# Mutating a minibinder against a bacterial hemagglutinin

The target is a hemagglutinin from Gammaproteobacteria, or possibly one domain of it: MWVHNADCCGNHISSIVKQDELLLREARKLSQQESQGINQMMEQIKKGNENPGIGTGVYHGITEFRHRNGGRIYARKTANGWEVLGYSGKGNQAKVWTRLKELYGR

The starting binder has 85 residues: MEKEIIGNFEAPGIDITYATEPLKNGKLRLKIISLAVFKGDKNIFSKANPEGEEKEVNSLEEAKEYLLKEAKRKYKKYLEKLKKQ

The site spans target strands carrying Ile54, Tyr59, Glu64 and Arg66, helical residues Gln93, Trp97 and Lys101, and loop residues Arg68 and Lys90. The binder meets it with four strands and nearby loops. All structures and outcomes here are computer predictions, with binding judged from a modelled interface and never measured. Each mutant is compared with the baseline, the best design so far.

## E4K/P50A

Binder loop residue Glu4 hydrogen-bonds to and rests against target Tyr59 and pairs with Lys101, while binder Pro50 only grazes target Val58. With lysine and alanine in their places, computed binding goes down. No reliable pose emerges. Repulsion from Lys101 is plausible, but losing the proline may also matter.

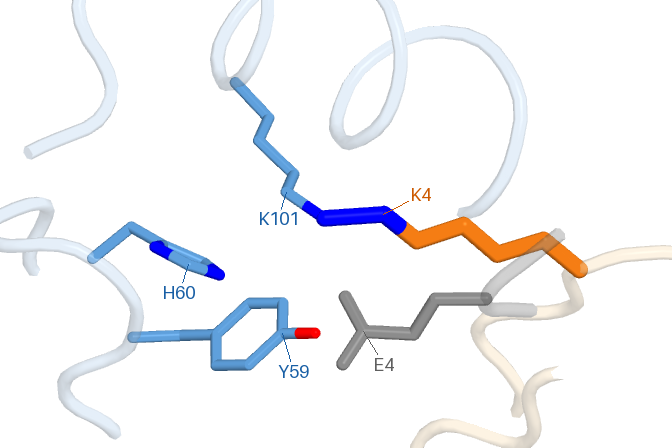
E4K, with the old side chain gray, the new one orange, and target Tyr59, His60 and Lys101 blue. The close-ups each come from a single predicted structure, whose polar contacts are dashed; the description keeps to bonds found in a majority of the models.

## I33L

Ile33, on the binder's third strand, lies against target Tyr59. Leucine lowers computed binding and leaves the placement uncertain. Isoleucine's β-branched shape may suit this strand better.

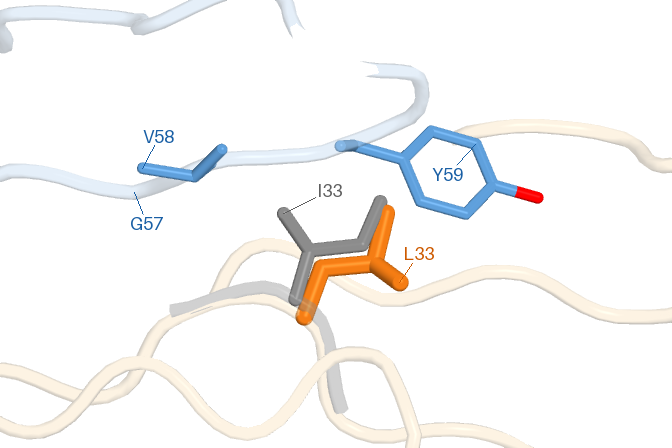
I33L beside target Gly57, Val58 and Tyr59.

## E10M/I16V

On the binder's first strand, Glu10 forms a salt bridge with target Lys90; on the second, Ile16 brushes target Arg66. Computed binding drops for the methionine and valine pair, with no dependable pose. I suspect the lost charge pair, though neither mutation is tested alone.

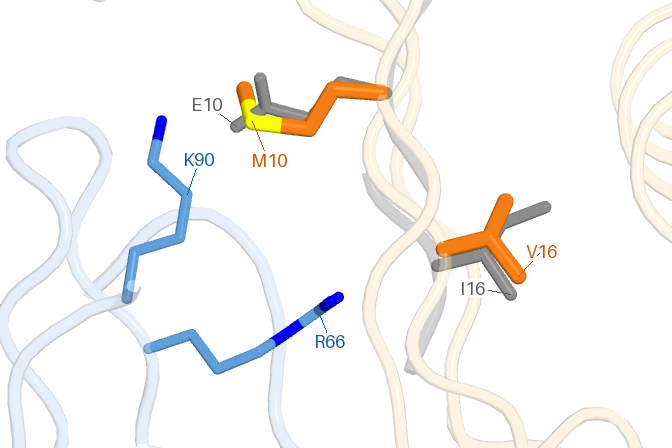
E10M/I16V with target Arg66 and Lys90.

## K31R

Lys31, on the binder's third strand, just reaches target Tyr59. Arginine takes computed binding down, and the complex is poorly defined. The charge is preserved, so the broader head group may be hard to accommodate.

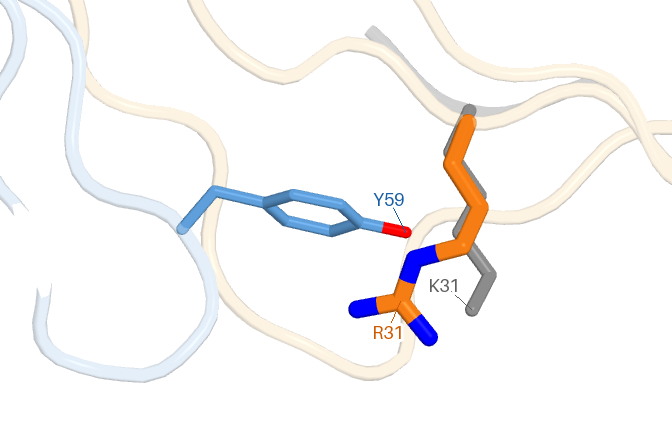
K31R laid onto the earlier design's pose, near target Tyr59.

## G7D/I44F

Binder Gly7, in the first strand, skims target Gln93, and Ile44, in the fourth, makes no lasting target contact. With aspartate and phenylalanine there, computed binding goes up sharply, and this mutant becomes the baseline.

Asp7 now sits against target Ala94, while Phe44 still finds no steady partner. Elsewhere, binder Asp15 gains a salt bridge to target Lys90, and binder Thr17 and Ala36 settle against target Glu64 and Ile54, respectively. Replacing a flexible glycine may steady the sheet, or phenylalanine may improve the binder's own packing; their contributions cannot be separated.

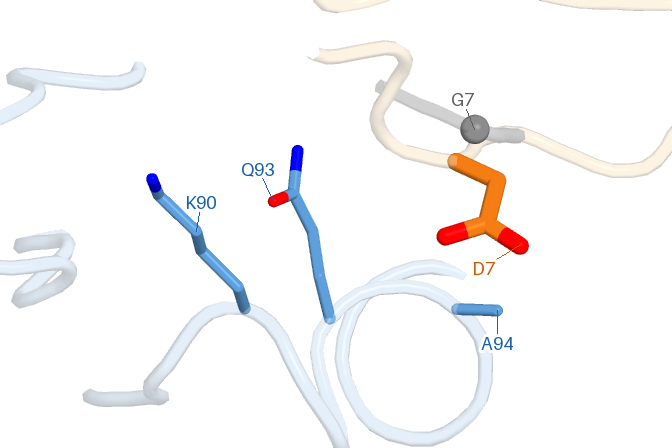
G7D with target Lys90, Gln93 and Ala94.

## I33L on the G7D/I44F background

Leucine again replaces binder Ile33, the neighbour of target Tyr59. Computed binding falls steeply, without a trustworthy pose. A loss on both backgrounds suggests that shape matters here beyond hydrophobicity.

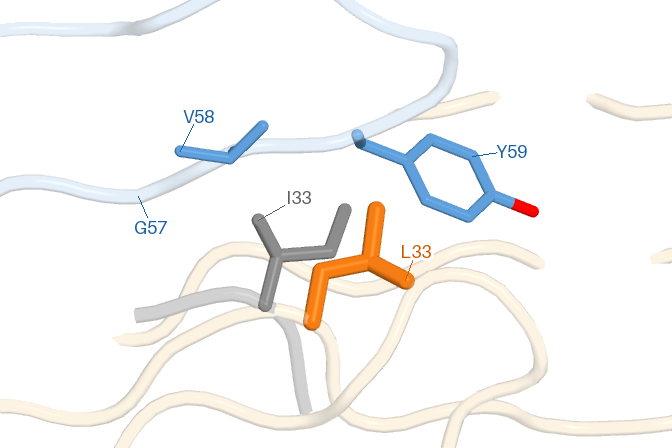
I33L with target Gly57, Val58 and Tyr59.

## I6F

Ile6, on the binder's first strand, nestles against target Tyr59 and Trp97. Phenylalanine sends computed binding far down.

The ring keeps both partners and adds target Ala94, Thr98 and Lys101, but binder Glu4, Asp7 and Ala19 lose their respective contacts with target His60, Ala94 and Tyr59. The larger side chain probably makes room for itself at its neighbours' expense.

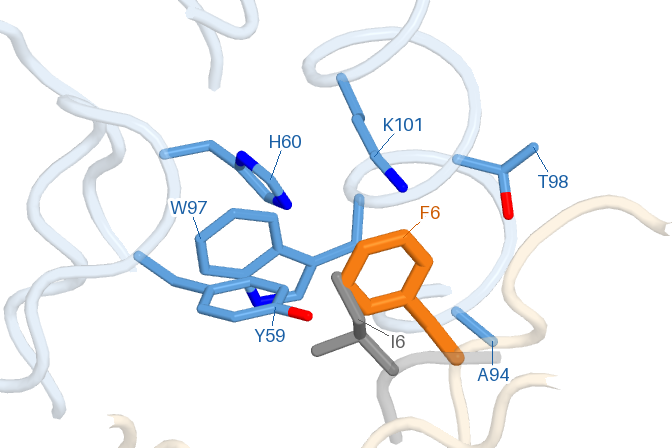
I6F among target Tyr59, His60, Ala94, Trp97, Thr98 and Lys101.

## F38V

Binder loop residue Phe38 leans on target Ile54 and Arg68. The change to valine brings a large drop in computed binding.

Val38 hardly reaches Ile54. Binder Asp7 leaves target Ala94, and the salt bridges from binder Asp15 to target Lys90 and binder Asp41 to target Arg68 disappear. Valine seems too short to support this edge of the interface.

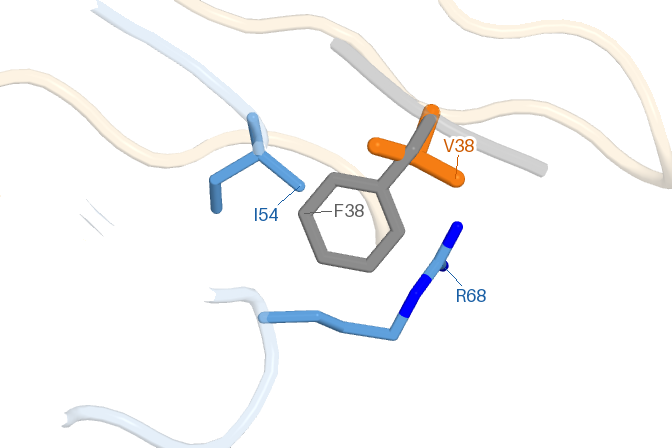
F38V beside target Ile54 and Arg68.

## D7S/D41L

Binder Asp7 touches target Ala94, and binder loop residue Asp41 holds target Arg68 through a backbone hydrogen bond and a salt bridge. When they become serine and leucine, computed binding goes down heavily. No convincing pose remains. Removing two acids beside a basic surface could be responsible, though either mutation might dominate.

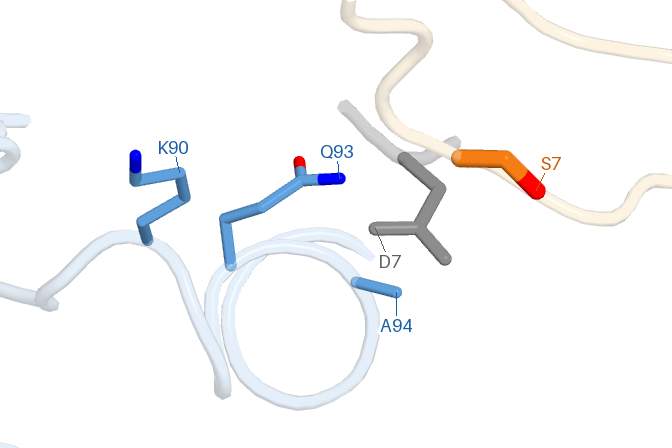
D7S with target Lys90, Gln93 and Ala94.

## A36M

Ala36, on the binder's third strand, presses against target Ile54. Computed binding is much lower with methionine.

Met36 contacts both Ile54 and target Arg66, but the pose shifts. Binder Asp15 loses its contact with Ile54 and its backbone hydrogen bond to Arg66. A small residue here probably lets the two sheets approach closely.

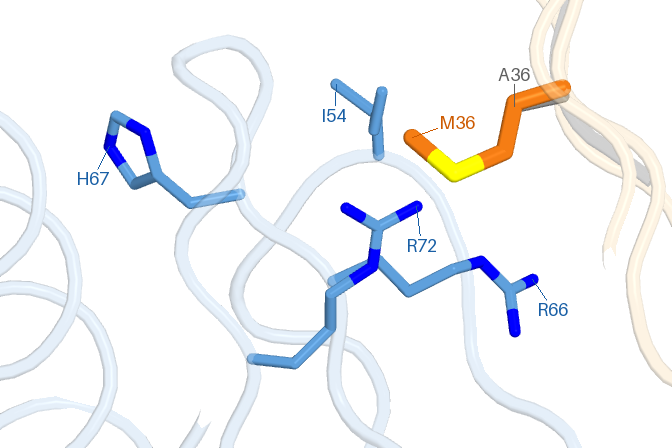
A36M, with the old binder laid onto the new pose, near target Ile54, Arg66, His67 and Arg72.

## T17I

From the binder's second strand, Thr17 hydrogen-bonds to target Glu64 and Gln93. Isoleucine cuts computed binding severely, and the binder cannot be placed with confidence. It keeps the β-branch but lacks the hydroxyl, likely leaving those polar groups facing hydrocarbon.

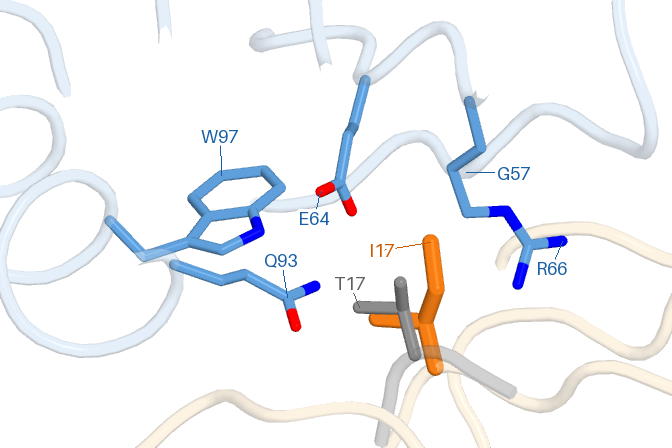
T17I among target Gly57, Glu64, Arg66, Gln93 and Trp97.

## E4S/N43Q

In this baseline, binder Glu4 engages target Tyr59, His60 and Lys101, and binder loop residue Asn43 touches target Ile54. Serine and glutamine leave computed binding about level, so the baseline stays.

Ser4 has no steady partner, Gln43 only skims target Ile54 and Arg68, and binder Asp41 loses its salt bridge. However, binder Glu21 gains a hydrogen bond to Tyr59 and binder Phe45 meets Ile54, which may compensate.

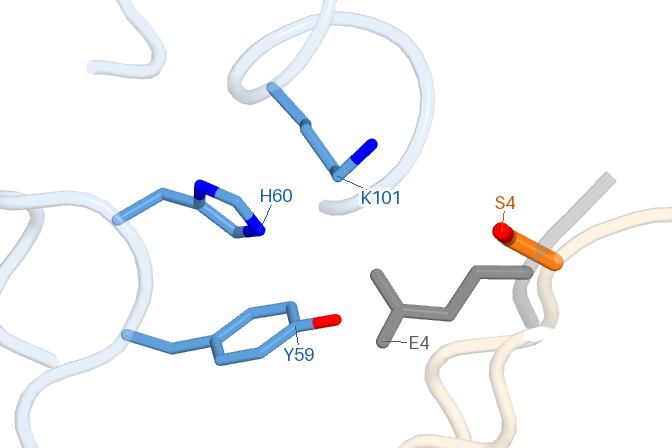
E4S with target Tyr59, His60 and Lys101.

## D15L/K47M

Asp15, on the binder's second strand, pairs with target Arg66, Arg72 and Lys90 and touches Ile54. Lys47, on the fourth, grazes target Thr56. Computed binding plunges with leucine and methionine in these positions, and no pose is reliable. Taking the carboxylate out of that positive cluster is the likeliest cause, although K47M may contribute.

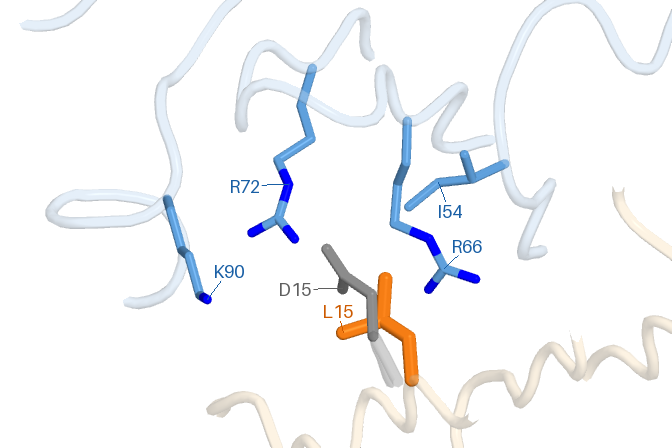
D15L among target Ile54, Arg66, Arg72 and Lys90.

## K31Q

Binder Lys31 now lies along target Tyr59 and hydrogen-bonds to it. With glutamine, computed binding goes down a long way. Gln31 keeps the packing but loses the hydrogen bond. Since arginine also fared worse, lysine's particular reach and amino tip may matter more than charge alone.

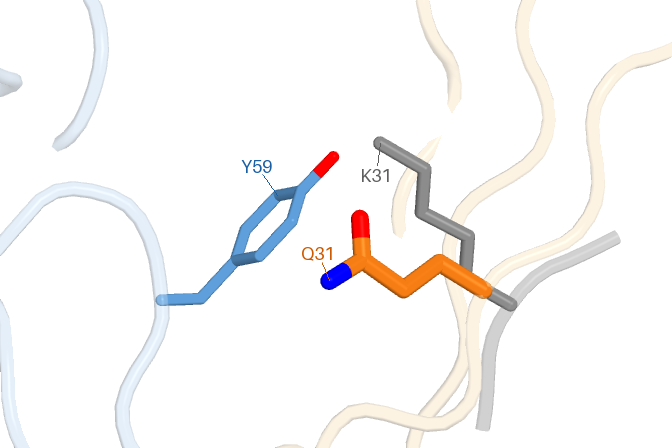
K31Q beside target Tyr59.

## F38L

Binder Phe38, against target Ile54 and Arg68, this time becomes leucine. Computed binding goes up, and the mutation joins the baseline.

Leu38 keeps Ile54 and lets go of Arg68. Binder Phe45 takes up contact with Ile54 as binder Asn43 leaves it, and binder Asp41 loses its salt bridge to Arg68. Leucine may offer the reach that valine lacks while fitting around Ile54 more comfortably than a ring. Those Arg68 contacts appear dispensable.

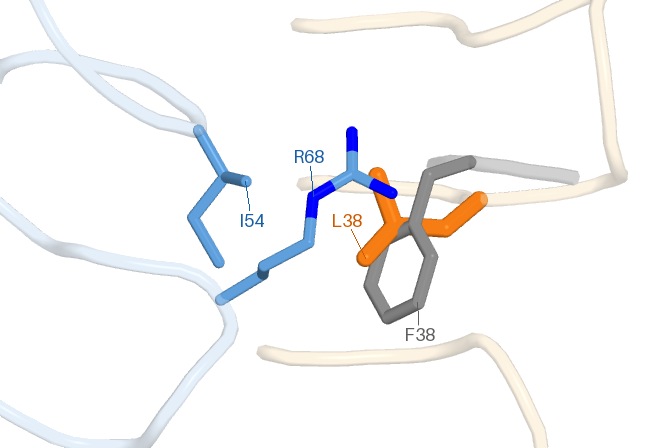
F38L beside target Ile54 and Arg68.

## E4A/K47Q

Binder Glu4 still holds target Tyr59, His60 and Lys101, while binder Lys47 lightly touches target Thr56. Substituting alanine and glutamine drives computed binding sharply down.

Neither new residue keeps a steady contact. Binder Lys31 loses its hydrogen bond to Tyr59, and binder Phe45 leaves target Ile54. Unlike in E4S/N43Q, no replacement bond to Tyr59 appears, which may explain the difference, though the second mutation and the background differ too.

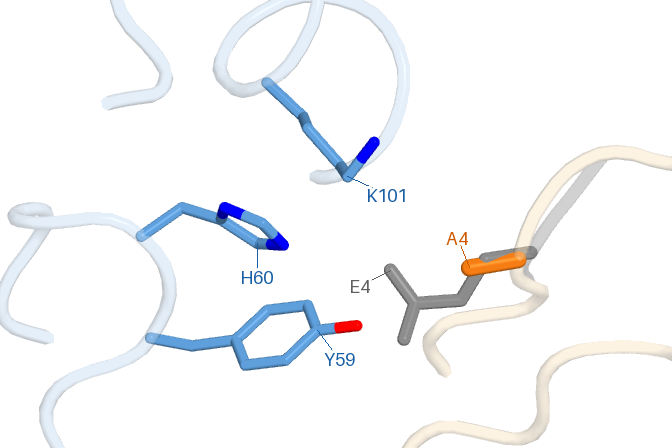
E4A with target Tyr59, His60 and Lys101.

## D41E

Binder Asp41 has no persistent target contact in this baseline. Lengthening it to glutamate leaves computed binding essentially unchanged, and the mutation is not kept. Glu41 finds no steady partner either, consistent with a conservative change outside the interface.

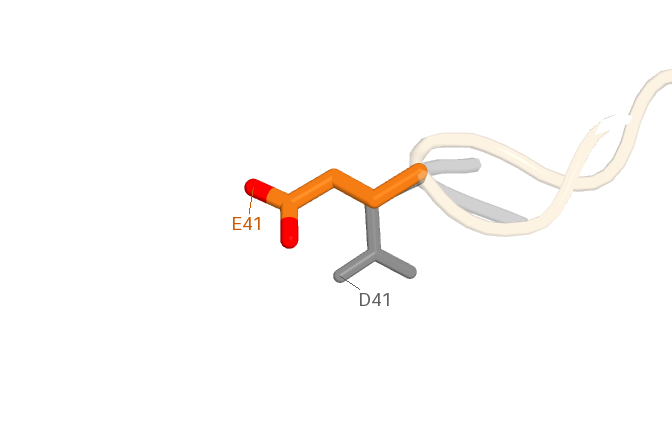
D41E, with no target residue close enough to be drawn.

## G7D/F38L/I44F and what the target wants

The best design carries G7D/F38L/I44F, with a confidently modelled interface and computed binding far above the start: MEKEIIDNFEAPGIDITYATEPLKNGKLRLKIISLAVLKGDKNFFSKANPEGEEKEVNSLEEAKEYLLKEAKRKYKKYLEKLKKQ

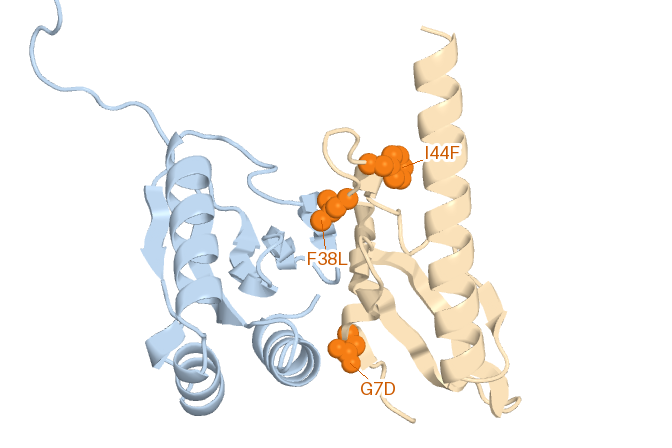
The final complex, with the target pale blue, the binder pale orange, and the side chains changed by G7D/F38L/I44F as orange spheres.

The predictions favor a polar centre: binder Asp15 facing target Arg66, Arg72 and Lys90, binder Glu10 also pairing with Lys90, and the hydroxyl of binder Thr17 serving target Glu64 and Gln93. Around target Tyr59, they favor isoleucine at binder positions 6 and 33, lysine at 31, and glutamate at 4, whose loss seems tolerable when other contacts compensate. Around target Ile54, they prefer a small alanine at binder position 36 and a medium-sized leucine at 38, supported by binder Phe45. Binder Asp7 and Phe44 are best kept together, since neither is tested alone.

The models argue against hydrophobic replacements in the polar centre, extra bulk at binder positions 6 and 36, and a residue as short as valine at 38. Here, a side chain that touches more of the target can still lower predicted binding when its neighbours lose their own contacts.